Mutating a minibinder against a scabin-related ADP-ribosyltransferase

The target was a scabin-related ADP-ribosyltransferase from Kitasatospora.

Target sequence: MLAGATPILVHNCNSVYRADTRGHDEIFANGFEPKGDNVDINQHVHENRPDSGFVSTSKTKEAAEGFADDTYMGDETHIYKVRGSGIDVNAHFGADSPYPWEEEIAVAGKIHPHDIEGVWNHLGEWTANPGFRR

Starting binder sequence: LELLFKYMYNFFKSRGMSEEKIEERKKLVEKYLMDEVNKFVEKMEKKGLSEKEYLHEIRKFMPDFMKKLRAARKKEREELLQ

Structure prediction before any mutation:
Amino acid sequence: MLAGATPILVHNCNSVYRADTRGHDEIFANGFEPKGDNVDINQHVHENRPDSGFVSTSKTKEAAEGFADDTYMGDETHIYKVRGSGIDVNAHFGADSPYPWEEEIAVAGKIHPHDIEGVWNHLGEWTANPGFRR
Amino acid sequence: LELLFKYMYNFFKSRGMSEEKIEERKKLVEKYLMDEVNKFVEKMEKKGLSEKEYLHEIRKFMPDFMKKLRAARKKEREELLQ
């Protein structure tokens, strides 16, 4: 347990995953913007603040798919594969992580289009992002 | 029982789910998964847990339970589409 520590960044080349109802024409052009500038991880996770400066992602594709089913009924939901790092919410909060099955990686700030690798549509068909920079 | 359903309500609400869809989830639990819920609740009541301890047990219970809820939704959806 790292009491009082700065946020833990997942610094890696590994991907994180985000379920979203917006299609790739919009997302490959614009990326994912946080709703605000509030980078307090406690308020993001425990208060679900509308001004959160985090973009929520999942550590695994399976967790993102579960999130889609839990919130969007699975209808026309897209699973984006994204190069990114952020706070591993379960590691940060341990037993106090409120919804551990989500496996959230809270990314501070914008996920830029050039970090978006691609997307699976609701039929499982992959579309690569031509703007992704390796 | 009441704490578990309150926990689930708060989760779905925090993810922006409408009251109508939350009620649909509750009905699916009641229809397909109440035996699982009752077993868990009975186990917890025998332990004499504080609310904090009960919430920790709920959080351990929920990953597998959420998988079962998603499977139940899939099953009901398939039956309606036939």
């Amino acid at each position: 347990m790292l009491a009082g520590a700065t946020p833990i960044l997942v610094h890696n080349c590994n991907s994180v995953y985000r379920a979203d109802t917006r299609g790739h024409d919009e997302i490959f052009a614009n990326g994912f913007e946080p709703k605000g500038d509030n980078v307090d991880i406690n308020q993001h996770v425990h208060e679900n603040r509308p001004d959160s400066g985090f973009v929520s992602t999942s550590k695994t594709k399976e967790a993102a798919e579960g999130f889609a089913d839990d919130t969007y009924m699975g209808d026309e939901t897209h699973i984006y594969k994204v190069r990114g790092s952020g706070i591993d919410v379960n590691a940060h909060f341990g037993a106090d992580s409120p919804y551990p099955w989500e496996e959230e990686i809270a990314v501070a700030g914008k996920i830029h289009p050039h970090d978006i690798e691609g997307v699976w549509n609701h039929l499982g068909e992959w579309t690569a992002n031509p703007g992704f920079r390796r | 029982l009441e704490l578990l359903f309150k926990y689930m309500y708060n989760f779905f609400k925090s993810r922006g789910m409408s009251e109508e869809k939350i009620e649909e989830r509750k009905k699916l639990v009641e229809k397909y998964l109440m035996d699982e819920v009752n077993k868990f609740v009975e186990k917890m009541e025998k332990k004499g847990l504080s609310e904090k301890e009960y919430l920790h047990e709920i959080r351990k219970f929920m990953p597998d339970f959420m998988k079962k809820l998603r499977a139940a939704r899939k099953k009901e959806r398939e039956e309606l589409l036939q």

All structures and outcomes here were computed rather than measured, with each mutation judged by comparing predicted interfaces.

The first round introduced M62D in helix 3 of the binder, where methionine lay against the target's W101. The substitution was predicted to reduce affinity greatly, so the starting design remained the parent sequence. The variant could not be placed reliably on the target. A short, charged side chain was probably a poor partner for the broad tryptophan ring.

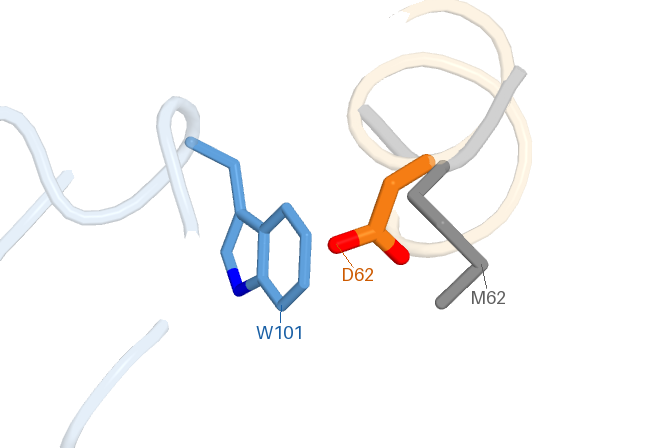
M62D laid onto the parent's pose near target W101, with the old side chain gray, the new one orange and the target residue blue. Only one of the repeated predictions is pictured each time, with dashes for its possible hydrogen bonds; a bond that most other predictions lack is treated as absent in the text.

Round 2 replaced the same neighbor of target W101 with tyrosine. With M62Y introduced, predicted affinity fell sharply. Again no dependable binding arrangement emerged. Aromatic rings can stack on tryptophan, but this space may have needed methionine's slimmer, more flexible chain.

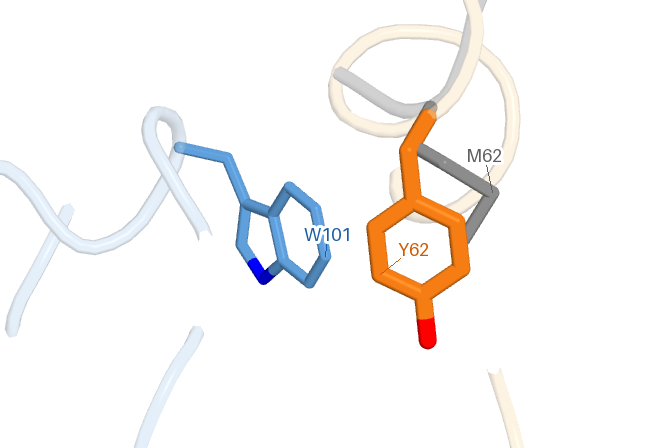
M62Y laid onto the parent's pose, beside target W101.

Round 3 made M17L in the loop after the binder's first helix, where methionine touched target T71. Much tighter binding was computed, and M17L entered the parent sequence. Leucine still touched T71, while binder E24 gained a hydrogen bond to target Y72, binder R59 reached target D96, and binder R73 formed a salt bridge with target D69. The less flexible leucine may have seated the loop in a way that helped these other contacts.

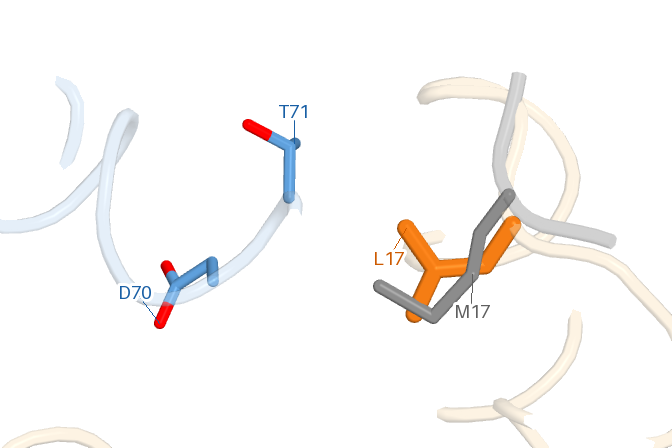
M17L with target D70 and T71.

Round 4 tested R73M in helix 3, where arginine had a salt bridge and a backbone hydrogen bond with target D69 and leaned on target Y72. The substitution reduced predicted affinity and was dropped. The new methionine met the target's own M73. Binder K74 took over the pairing with D69, but binder K21, E24 and R25 lost their contacts with Y72, suggesting that the arginine had helped hold this region together.

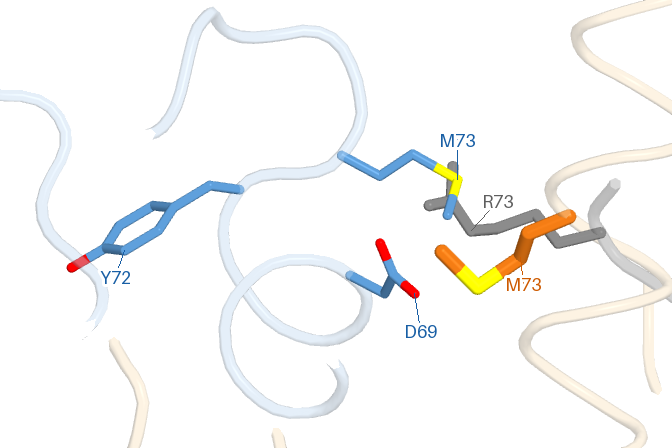
Binder R73M with target D69, Y72 and M73.

Round 5 brought R70K to helix 3, where arginine touched target G66 and formed a salt bridge with target D70. With lysine introduced, modelled affinity fell steeply. K70 rested against target D69 without a salt bridge, and binder E24 and R59 also lost contacts. Positive charge alone seemed insufficient, perhaps because pairing with D70 needed arginine's longer reach and forked tip.

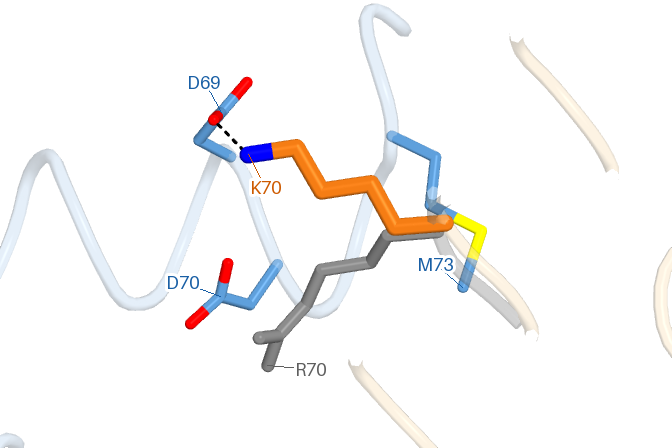
R70K with target D69, D70 and M73, the old binder laid onto the new pose.

Round 6 made R15Q in helix 1, where arginine lay along target Y99 and formed a salt bridge with target E102. Weaker binding was computed. Glutamine hydrogen-bonded to target D70 instead, and the binder lost hydrogen bonds to target N48 and Y72. Small gains elsewhere probably could not make up for these losses and the missing arginine contacts.

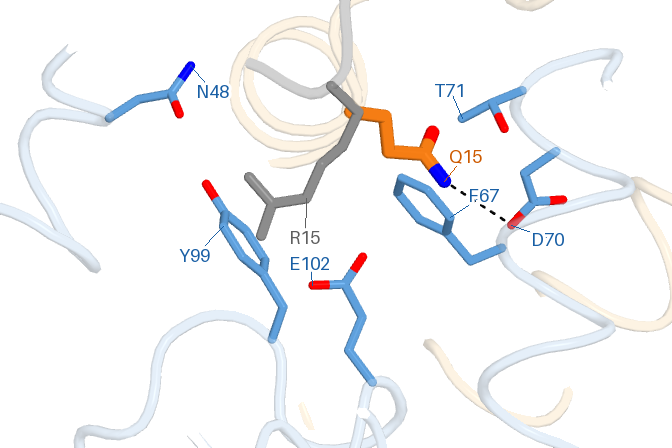
R15Q among target residues including D70, Y99 and E102.

Round 7 tried M66F at another helix 3 methionine touching target W101. The substitution greatly reduced predicted affinity. No trustworthy complex was obtained, so contacts could not explain the result, although a rigid ring may have crowded the tryptophan.

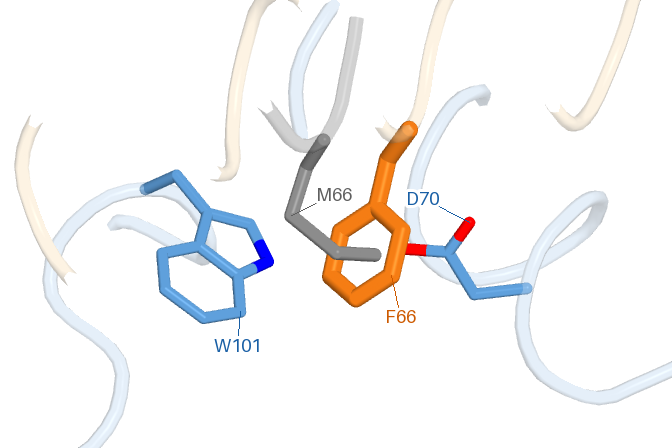
M66F with target D70 and W101.

Round 8 returned to the binder arginine that engaged target Y99 and E102, with R15M. With methionine in place, predicted affinity fell a long way. The side chain settled against target F67, D70 and T71, and binder R59 lost touch with target P98. An uncharged chain could find new neighbors, but they apparently did not compensate for leaving Y99 and E102.

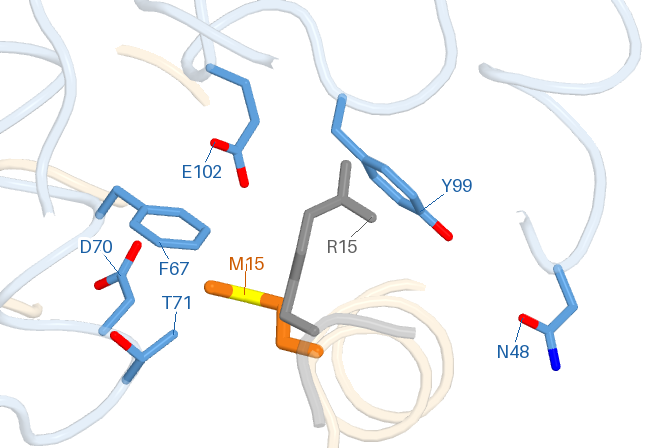
R15M with target F67, D70, T71, Y99 and E102.

Round 9 placed M62I at the methionine beside target W101. Much weaker binding was computed, and the binder's position was again uncertain. Isoleucine is hydrophobic but branches close to the backbone. Taken with aspartate and tyrosine, it suggested that this site depended on methionine's shape as well as its nonpolar character.

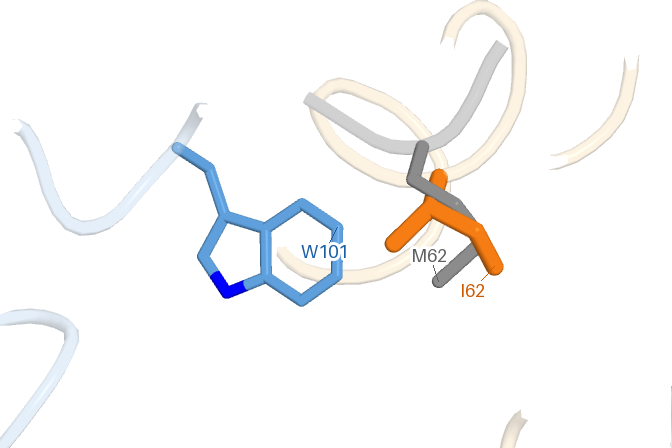
M62I beside target W101.

Round 10 tested R59H in helix 3. The arginine hydrogen-bonded to the backbone of target A95 and touched D96, P98 and P100 along the same stretch. The substitution enhanced predicted affinity, and R59H joined M17L in the parent sequence. Histidine kept those contacts and added a hydrogen bond to the backbone of target S97. Its compact ring, which can donate and accept hydrogen bonds, probably suited the loop's exposed backbone.

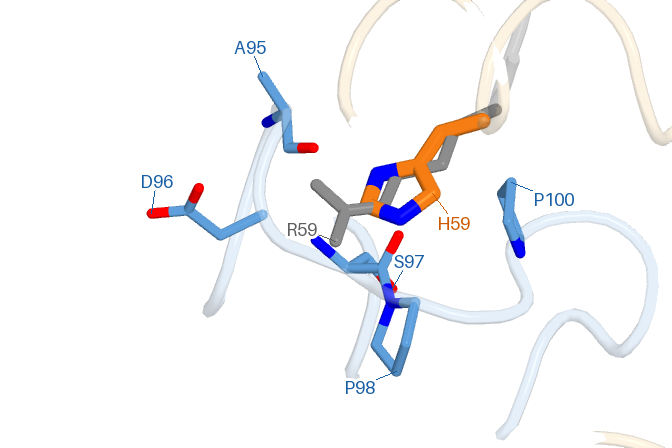
R59H with target A95, D96, S97, P98 and P100.

Round 11 made P63M in helix 3, where proline sat against target P100 and W101. With methionine introduced, modelled affinity dropped sharply. The longer chain reached target S97, P98 and P100 but left W101. Although proline usually disrupts helices, its small ring seemed to fit closely against the tryptophan here.

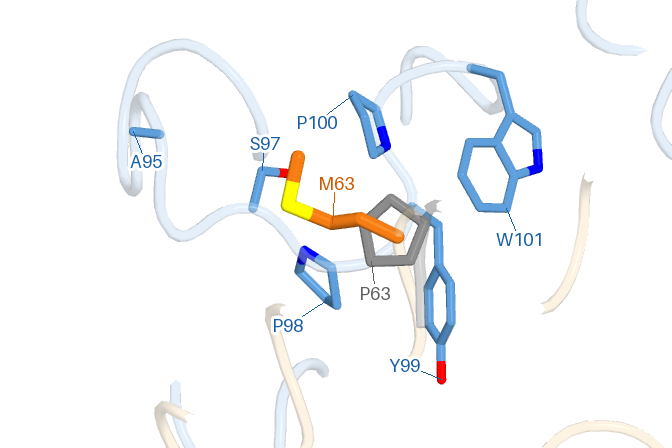
P63M with target A95 and S97 through W101, the old binder laid onto the new pose.

Round 12 introduced F11R in helix 1, where phenylalanine nestled among target Y99, W101 and E102. The computed result was far weaker binding. Arginine kept Y99 and formed a salt bridge with E102, but the binder shifted, and its Y7 lost hold of target P98, Y99 and W101. The new charge pair and other new contacts were probably a poor trade for an aromatic cluster.

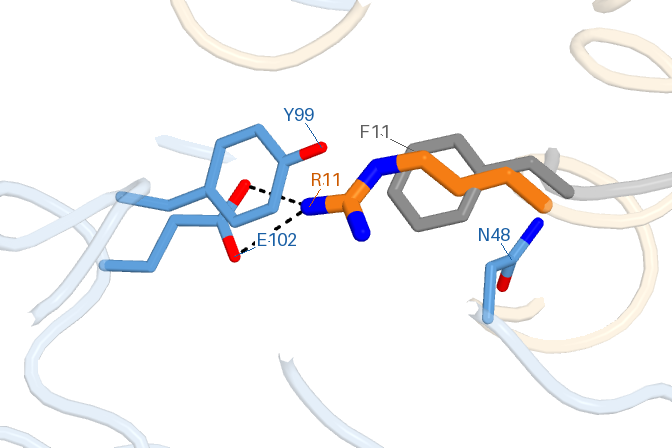
F11R with target N48, Y99 and E102, the old binder laid onto the new pose.

Round 13 applied L17M, returning the loop leucine that touched target T71 to its starting identity. The substitution strongly reduced predicted affinity, so leucine stayed. Methionine only grazed target D70 and M73, and binder R25 and R73 lost hydrogen bonds to the target backbone. This agreed with round 3 and supported the idea that leucine helped position its surroundings.

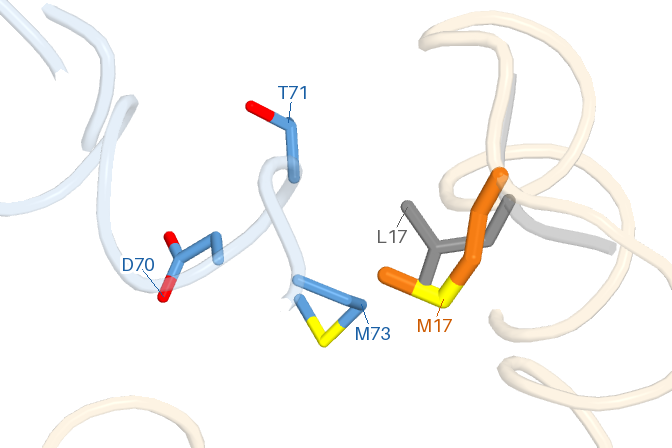
L17M with target D70, T71 and M73.

Round 14 tried H56F in helix 3, where histidine touched target A95 and hydrogen-bonded to target D96. With phenylalanine introduced, predicted affinity fell heavily. The new ring still met A95 but could not make the hydrogen bond, and binder H59 slipped away from target D96 and P100. Histidine's polar nitrogens were the likely missing feature.

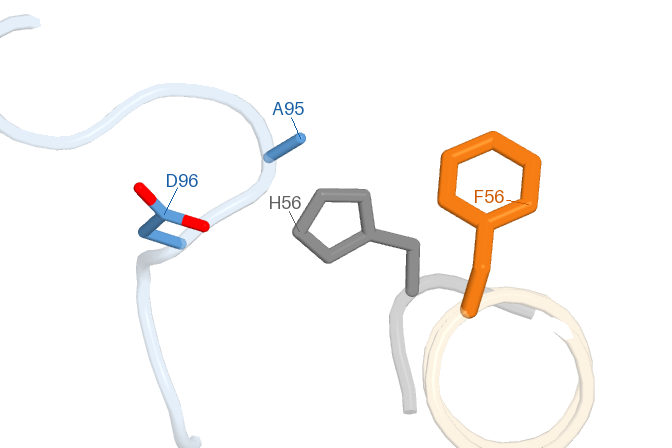
H56F with target A95 and D96.

Round 15 made R70Y, replacing an arginine that by then touched target G66 and D69 while forming its salt bridge with D70. Binding was computed to be weaker. Tyrosine kept only the D69 contact. Binder R25 picked up a salt bridge with D70, but this apparently did not replace the one made from helix 3.

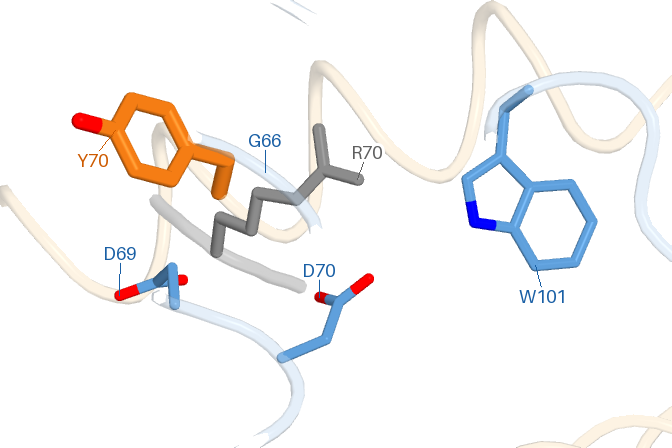
R70Y with target G66, D69, D70 and W101.

Round 16 tested R70K on the parent sequence that now carried H59, changing the same partner of target G66, D69 and D70. The substitution greatly reduced predicted affinity. This time the variant had no reliable placement and thus no contacts to interpret, but the preference for arginine held in both backgrounds.

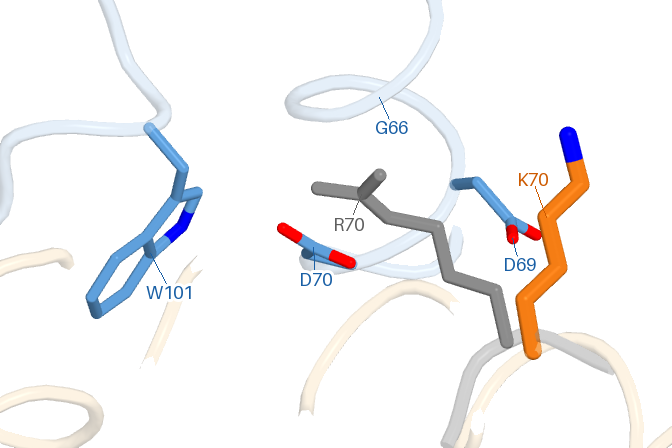
R70K laid onto the parent's pose, with target G66, D69, D70 and W101.

Round 17 introduced R15K, where arginine touched target F67 and Y99 and paired with target E102. With lysine there, modelled affinity fell. K15 retained the salt bridge and F67 but exchanged Y99 for target T71. Every replacement tried here had lost Y99, suggesting that arginine's flat end contributed by lying against that ring as well as by carrying charge.

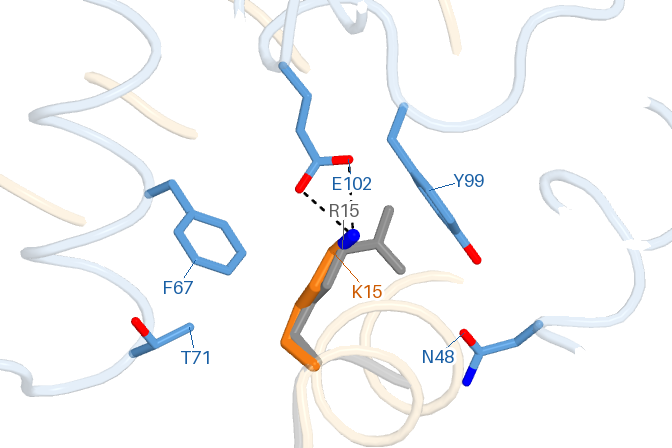
R15K with target F67, T71, Y99 and E102.

Round 18 reversed a charge in helix 2 with R25E, where arginine hydrogen-bonded to the backbone of target D70. Tighter binding was computed, and R25E was added to the parent sequence. Glutamate lay against target Y72 and hydrogen-bonded to it, while binder R73 gained a salt bridge with D70 and closer contact with target D69. Glutamate is a good acceptor for a tyrosine hydroxyl, and removing R25 may also have freed D70 for R73.

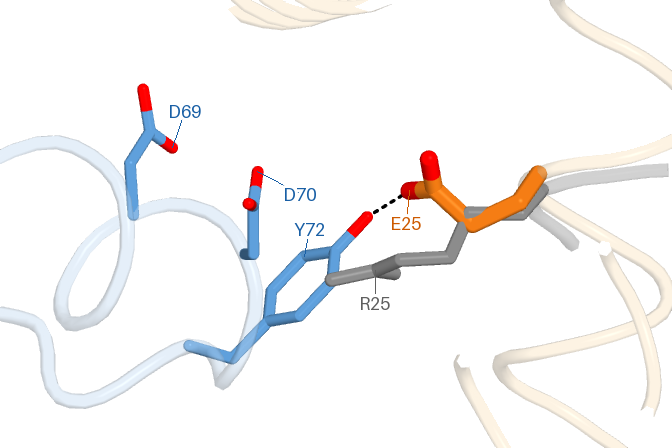
R25E with target D69, D70 and Y72.

Round 19 made F11L at the phenylalanine contacting target Y99, W101 and E102. The substitution sharply reduced predicted affinity and was not kept. The binder shifted, leucine touched only target N48 and Y99, and binder Y7 parted from W101. As with arginine, losing the phenyl ring seemed to unsettle the aromatic cluster, even though leucine is hydrophobic.

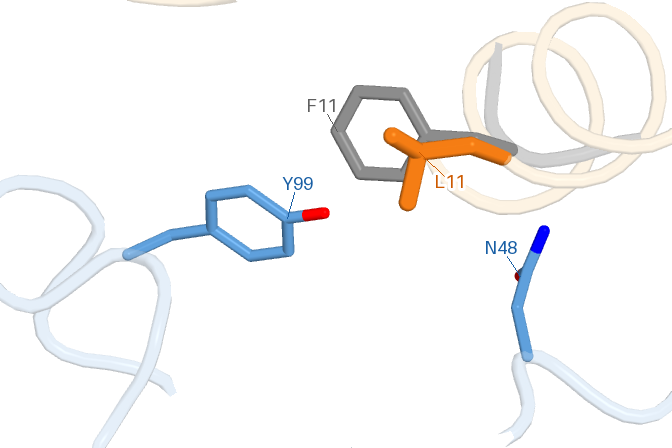
F11L with target N48 and Y99, the old binder laid onto the new pose.

The best design overall carried M17L, R25E and R59H. It was predicted to bind far more tightly than the starting design, and its interface was modelled with confidence.

Final binder sequence: LELLFKYMYNFFKSRGLSEEKIEEEKKLVEKYLMDEVNKFVEKMEKKGLSEKEYLHEIHKFMPDFMKKLRAARKKEREELLQ

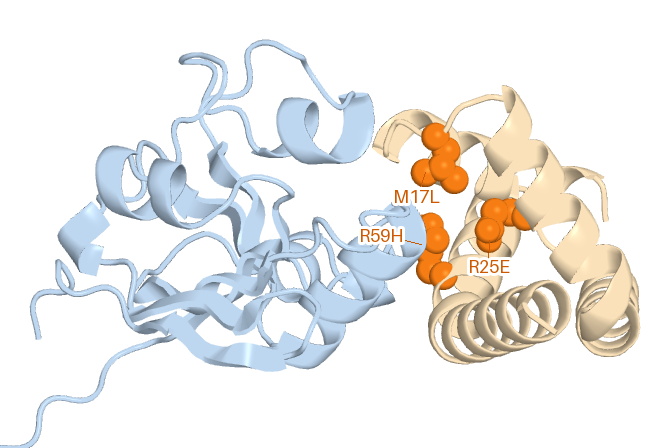
The whole final complex, with the target pale blue, the binder pale orange and the side chains changed by M17L, R25E and R59H as orange spheres.

The predictions favored a binder that closely surrounded target Y99 and W101, using an aromatic F11, flexible methionines at 62 and 66, and a compact P63. Binder Y7 also contacted both rings but was never mutated. For the acidic target residues E102, D70 and D69, they favored arginines at binder positions 15, 70 and 73. Along the target loop from A95 to P98, they preferred hydrogen-bonding histidines at binder positions 56 and 59, and near target T71 and Y72, a leucine at 17 and a glutamate at 25.

They disfavored changes of size or shape around target W101, the loss of the hydrogen bond to target D96, and methionine in the binder's loop at 17. They also argued against replacing the arginines that paired with the target's acidic side chains, even with lysine at 15 or 70. In these models, the target rewarded the exact shape of a side chain along with its charge or hydrophobicity.